The target is ATP-dependent Clp protease adapter protein ClpS 2 from Alphaproteobacteria.

Target sequence: MPEITTKPRTKVKPQTERPKLYKVILINDDFTPREFVVTVLKGEFKLSEDQAHRIMITAHRRGVCVVAVFTKDVAETKATRATDAGKAKGYPLLFTTEPEE

Starting nanobody, numbered sequentially along the chain: QVQLQESGGGLVQPGGSLRLSCIASGRTSIIYLAGWFRQVPGKERTFVSGIYLDLGITYYVNSVKGRFTISRDRAKNTVYLQMNSLKPEDTAVYYCAAQSLALRQTYWGQGTQVTVSS

Modelled complex:
């Protein structure tokens, strides 16, 4: 596990390099009911109601909002499950991933 | 900046079919998501079906899956809703909706009445 320290960057770490992190991003749509968006955010991302509501509002105002950050496989799995939760109800709810810089 | 005009509503018997059209005009290049809502008097508009215009991915609420088909003709700036096996419960005013992410705006048509009755 990498630390936030002054350790040399060339120091060899056992077995692995630092995991690359990925953002999960909510894309706004005005077709999916707000309460459903909040429900998915709370359930899939373990967010409080206040956190979920703020993310939904931010996506509405700005078009997109970062929901959370995970390792690649986790971010992709959660984005897919959240998107599929919308699809199962027939809503165009969309979560995407991109690398964190 | 975008105007939407629905057509194709009318009176039909149960089990019948109608095709709704929604023609977009104005600055249509900013629209990325389009679809249909319906409203029964005294109730809120509810989502029926949608399509991401560039990707072609379609969405249907469960009550219309298998009966309704949404499609688009990119050259004509038109979105269609083919409604088959119509039921009295489908009676509503149908509204076309289009959303611009860049302008953070949803545009609405004026609605077209669909009545399913014996």
């Amino acid at each position: 596990m990498p630390e936030i320290t002054t350790k040399p960057r060339t120091k060899v770490k056992p077995q692995t390099e630092r995991p690359k992190l990925y953002k999960v991003i909510l894309i706004n749509d005005d077709f999916t009911p707000r309460e459903f968006v909040v429900t998915v955010l709370k359930g899939e991302f373990k967010l409080s109601e206040d956190q979920a509501h703020r993310i939904m509002i931010t996506a509405h105002r700005r078009g997109v909002c970062v929901v959370a950050v995970f390792t690649k496989d986790v971010a992709e799995t959660k984005a897919t499950r959240a998107t599929d939760a919308g699809k199962a109800k027939g809503y165009p709810l969309l979560f995407t991933t991109e690398p964190e810089e | 900046q975008v105007q939407l005009q629905e057509s194709g509503g009318g009176l039909v018997q149960p089990g019948g079919s109608l095709r709704l059209s929604c023609i977009a005009s104005g600055r249509t290049s900013i629209i990325y998501l389009a679809g249909w809502f319906r409203q029964v008097p005294g109730k809120e508009r509810t989502f029926v079906s949608g399509i991401y215009l560039d990707l072609g991915i379609t969405y249907y609420v469960n009550s219309v899956k298998g009966r309704f088909t949404i499609s688009r003709d990119r050259a004509k700036n038109t979105v269609y809703l083919q409604m088959n096996s119509l039921k009295p419960e489908d009676t509503a005013v149908y509204y076309c909706a289009a959303q611009s992410l860049a302008l953070r705006q949803t545009y609405w048509g004026q609605g077209t009445q669909v009545t399913v009755s014996s």

All structures and effects described here are computed rather than measured.

With Y52F and T106P, the binder is predicted to hold the target far more loosely than the starting design does. No reliable pose emerges. Phenylalanine lacks the hydroxyl with which Tyr52 in CDR2 can hydrogen-bond to the target's Pro92 backbone, and proline in CDR3 cannot reproduce Thr106's bond to target Asp30. Either change could be responsible.

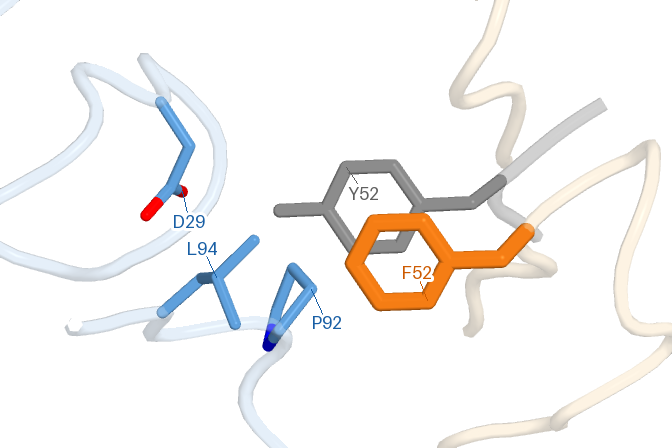
Y52F near target Asp29, Pro92 and Leu94, with the old side chain gray, the new one orange and target residues blue. The close-ups each come from a single predicted structure, whose polar contacts are dashed; the text counts only contacts that most of the models share.

The Y59D variant's predicted affinity sinks far below that of the starting design. Tyr59, in CDR2, lies against target Lys87, Gly90, Tyr91 and Pro92. A short, charged aspartate probably cannot cover this broad surface, and the complex is no longer modelled reliably.

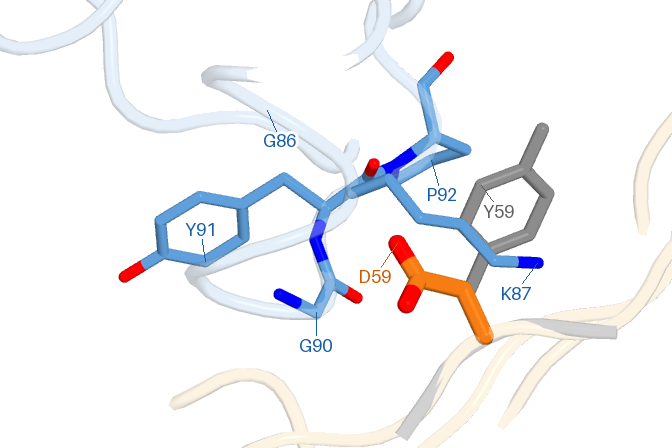
Y59D, overlaid on the earlier pose, beside target Lys87, Gly90, Tyr91 and Pro92.

Together, Y32P and A97P are predicted to be highly detrimental to binding. Tyr32 in CDR1 hydrogen-bonds to the target's Asn28 backbone, while Ala97 in CDR3 rests on target Phe31. The variant has no dependable placement, perhaps because proline restricts the backbone at either site.

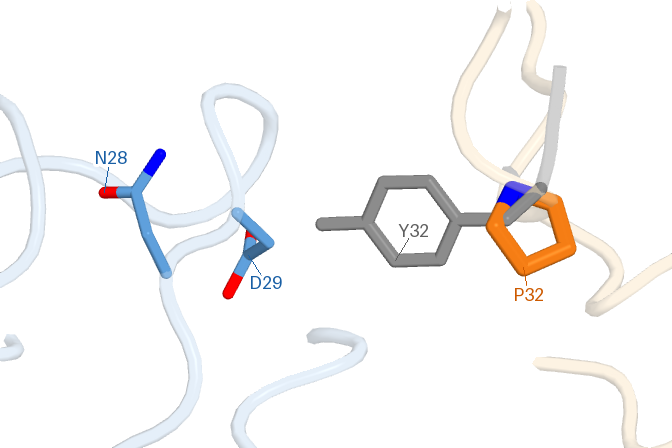
Y32P, overlaid on the earlier pose, near target Asn28 and Asp29.

The computed effect of I31L is favorable, making this the best design so far. Neither isoleucine nor leucine at this CDR1 position touches the target steadily, and the binder's Arg104 stops resting against target Arg61. The contacts do not explain the gain.

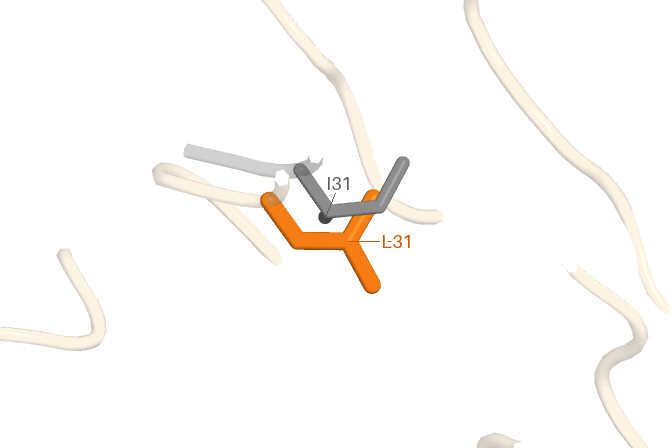
I31L, with no target residue close enough to be drawn.

After L33M and Y59E, the modelled hold is much looser than in the best design so far. Leu33 in CDR1 normally nestles against target Phe31 and Pro92, but this variant has no trustworthy pose. Glutamate, like aspartate, replaces the ring at binder position 59 with a negative charge, which may suffice to explain the loss.

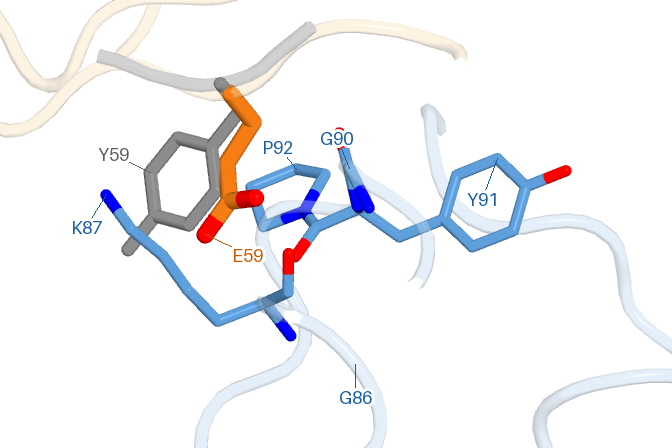
Y59E, overlaid on the earlier pose, beside target Lys87, Gly90, Tyr91 and Pro92.

Predicted affinity rises with Y32N and Q105R, and both join I31L in the best design so far. Asn32 gives up tyrosine's bond to target Asn28, so that bond appears dispensable. Position 105 in CDR3 makes no steady contact before or after. Elsewhere, binder Lys65 gains a hydrogen bond to the target's Ala88 backbone, while binder Leu101 leaves target Gly63. Neither substitution can be credited alone.

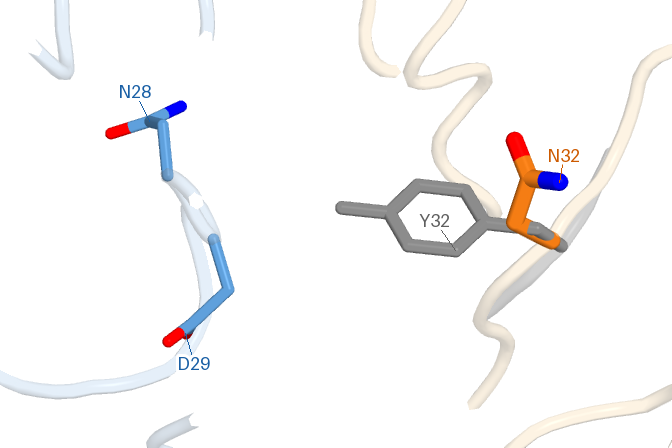
Y32N near target Asn28 and Asp29.

Applied to this binder, L33F and G35F are predicted to harm binding severely. Leu33 meets target Phe31 and Pro92, and Gly35, also in CDR1, only grazes Phe31. Adding rings at both sites may overcrowd this hydrophobic patch, and no convincing pose is found.

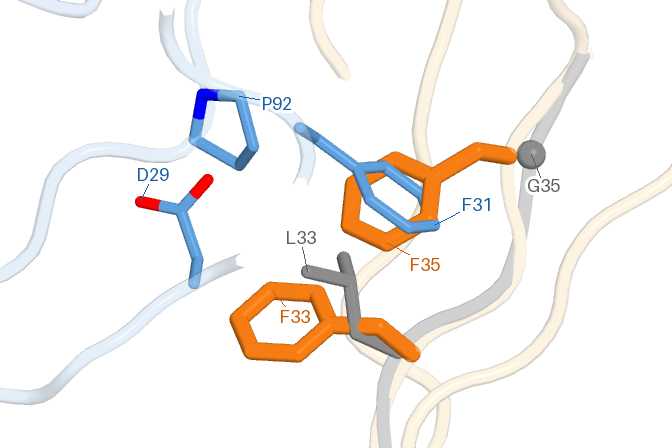
L33F and G35F, overlaid on the earlier pose, near target Asp29, Phe31 and Pro92.

The modelled effect of T58V is detrimental. Valine has threonine's shape without its hydroxyl, and both merely brush target Lys87 from CDR2. The bond from binder Lys65 to the target's Ala88 backbone disappears, suggesting an indirect effect, although the cause is uncertain.

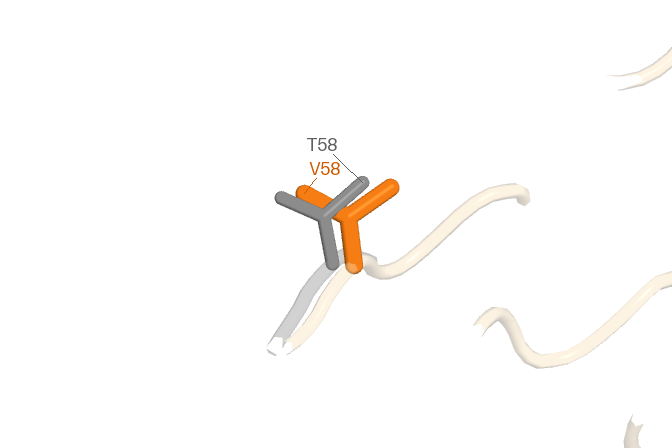
T58V, with no target residue close enough to be drawn.

Carrying Y59H and L101R, the binder is expected to grip far more weakly than the best design so far. His59 keeps contact with target Tyr91 and Pro92 and hydrogen-bonds to the Tyr91 backbone, but loses Lys87 and Gly90. Arg101 in CDR3 meets target Ile27, as leucine does. The binder's Lys65 and Arg104 also release target Ala88 and Gly63, respectively. The smaller ring's reduced coverage is a plausible cause, though the arginine may contribute.

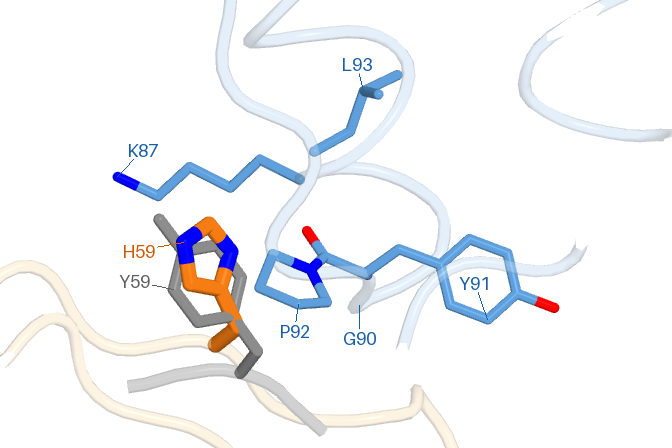
Y59H beside target Lys87, Gly90, Tyr91 and Pro92.

Computed affinity drops steeply for the Y52K and Y59R variant. Both tyrosines lie against target Pro92, and with flexible, positively charged chains in their place, the binding arrangement becomes uncertain. Arg59 might also be repelled by target Lys87, but its effect is not isolated.

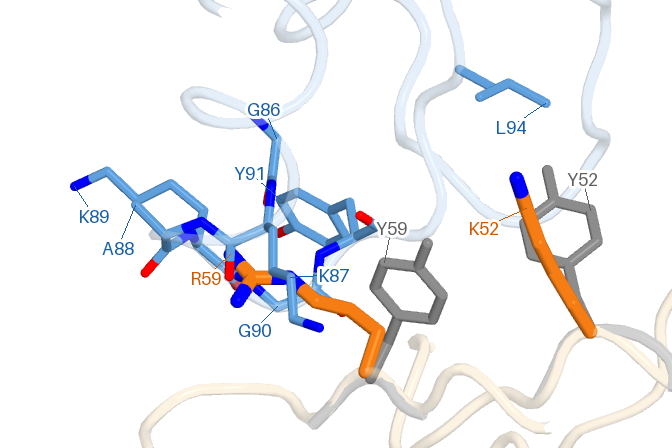
Y59R and Y52K, overlaid on the earlier pose, near target Lys87, Gly90, Tyr91 and Leu94.

On its own, L33R is predicted to be very damaging to binding. It puts a long, charged side chain where leucine meets the nonpolar rings of target Phe31 and Pro92. No reliable pose remains, consistent with a site that prefers a compact hydrophobic residue.

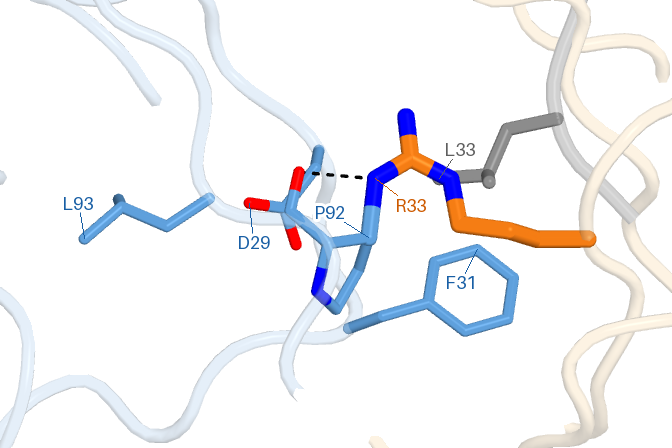
L33R near target Asp29, Phe31 and Pro92.

The predicted effect of Y59M is strongly unfavorable. Methionine is hydrophobic, yet the binder cannot be placed with confidence. The target surface from Lys87 to Pro92 therefore seems to need more than nonpolar character, probably tyrosine's broad, flat ring.

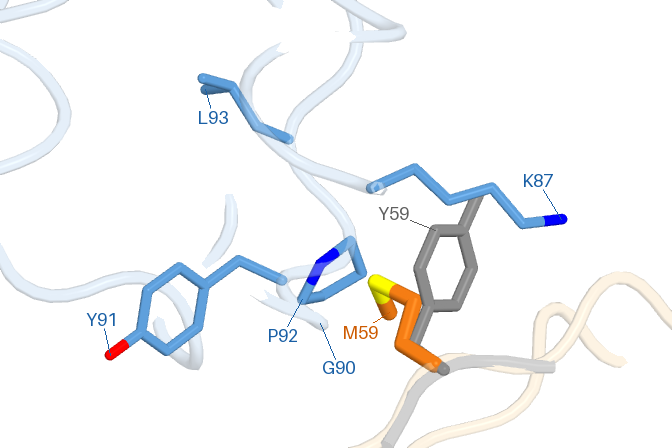
Y59M, overlaid on the earlier pose, beside target Lys87, Gly90, Tyr91 and Pro92.

After G35A and R104Q, the modelled binder holds on far less tightly than the best design so far. Ala35 makes fuller contact with target Phe31. In CDR3, Gln104 bonds to target Asn28, abandoning arginine's hydrogen bond to the Arg61 backbone and its contacts with Arg62 and Gly63. Binder Phe47 loses target Tyr91, and packing around target Asp30 thins. New contacts with target Asn28, Leu93 and Leu94 apparently do not compensate, and either substitution could drive the loss.

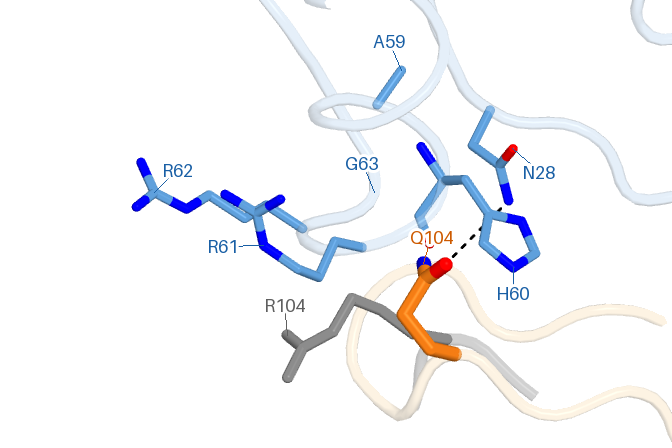
R104Q near target Asn28, Arg61, Arg62 and Gly63.

The G35F and A98I variant's expected affinity falls well below that of the best design so far. Phe35 presses against target Phe31 and Pro92, while Ile98 in CDR3 loses alanine's faint contact with Phe31. The pose shifts, bringing new contacts with target Gly90 and Leu94, but binder Leu33 loses both its partners and binder Phe47 leaves Phe31. The added ring seems to displace its neighbors.

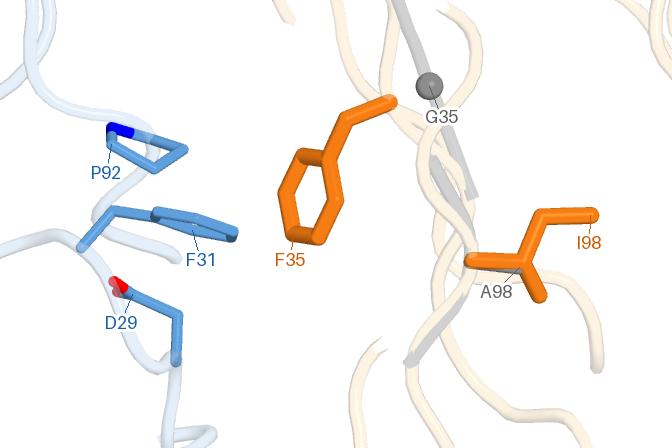
G35F and A98I near target Asp29, Phe31 and Pro92, with the old binder overlaid on the new pose.

Combining L33A with G35Y is predicted to impair binding greatly. Tyr35 takes over contact with target Phe31 and Pro92, which Ala33 no longer reaches. Binder Tyr52 gains target Leu94, but binder Phe47 and Ala97 lose Phe31, and Tyr59 loses target Gly90. Moving bulk from position 33 to 35 appears to disturb the surrounding fit.

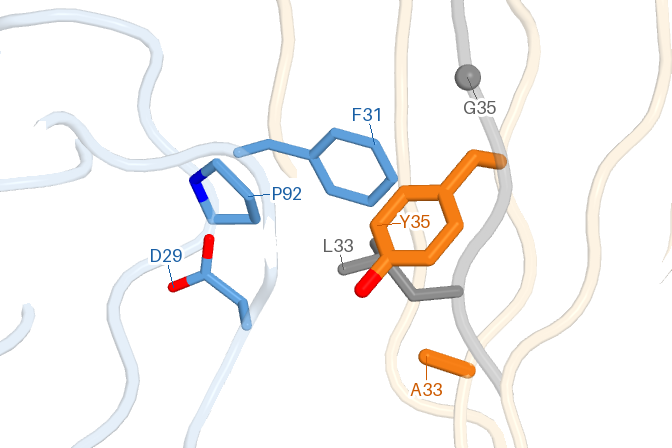
G35Y and L33A near target Asp29, Phe31 and Pro92.

The computed effect of Y52D with I57V is roughly neutral, and neither is carried forward. Asp52 gives up tyrosine's hydrogen bond and packing at target Pro92, while Val57 in CDR2 skims target Lys87 as isoleucine does. Binder Leu101 regains target Gly63, and binder Gln99 stops leaning on target Asp30. Tyr52 thus appears replaceable here, so the earlier losses involving it may owe more to the accompanying substitutions.

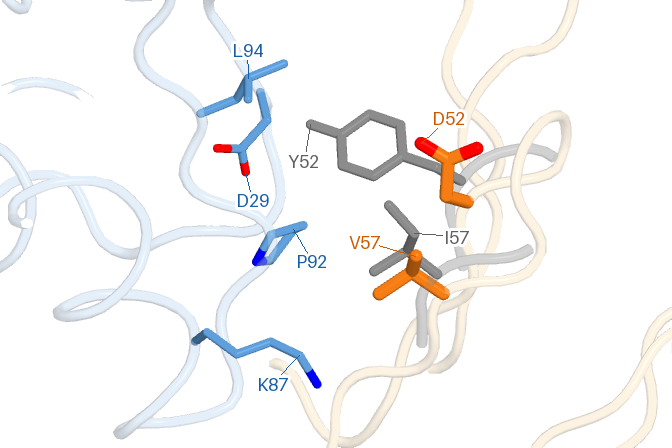
Y52D and I57V near target Asp29, Lys87, Pro92 and Leu94.

With A102L and T106S, both in CDR3, the binder is predicted to hold the target more tightly than the best design so far, and both are kept. Position 102 has no steady target contact either way. Ser106 retains threonine's hydroxyl and still bonds to and rests against target Asp30. Binder Leu101 gains target Gly63, while Lys65 loses its bond to target Ala88 and Gln99 its packing against Asp30. The loop may settle differently, but the contacts single out neither substitution.

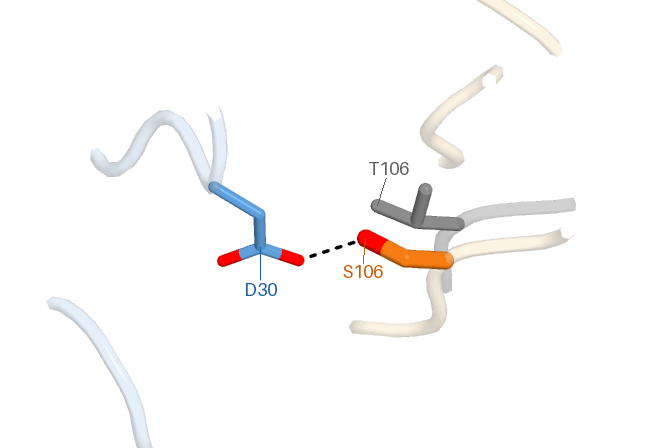
T106S beside target Asp30.

The best design overall carries I31L, Y32N, Q105R, A102L and T106S. It has a confidently modelled interface and is predicted to bind far better than the starting nanobody.

Final sequence: QVQLQESGGGLVQPGGSLRLSCIASGRTSILNLAGWFRQVPGKERTFVSGIYLDLGITYYVNSVKGRFTISRDRAKNTVYLQMNSLKPEDTAVYYCAAQSLLLRRSYWGQGTQVTVSS

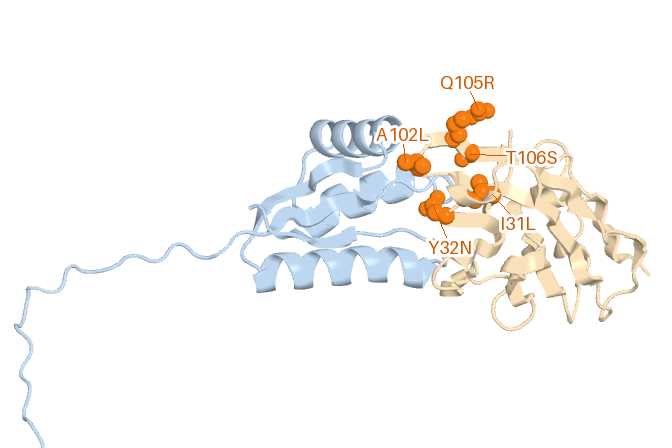
The final complex, with the target pale blue, the binder pale orange and side chains that differ from the start as orange spheres.

The predictions favor a close hydrophobic fit around the target's Phe31 and Pro92, supplied by binder Leu33, Ala97 and the framework residues Phe37 and Phe47. They favor tyrosine at binder position 59, spanning target Lys87, Gly90, Tyr91 and Pro92, and keeping Thr58 beside it. Polar contacts complete the interface: binder Gln99 bonds to the backbone of target Asn28 and Asp30, a small hydroxyl side chain at 106 engages Asp30, and the long Arg104 reaches the target's Arg61 backbone. Nearby, binder Leu101 covers target Ile27 and Gly63.

The changes to avoid in the binder are replacing Tyr59, putting a charge at 33 and, on the evidence of paired substitutions only, enlarging Gly35, shortening Arg104 or introducing the prolines tried here. The tyrosines at 32 and 52 appear less important than their hydrogen bonds suggest. Overall, the predictions favor preserving the central contacts while varying loop positions at the margins of the interface.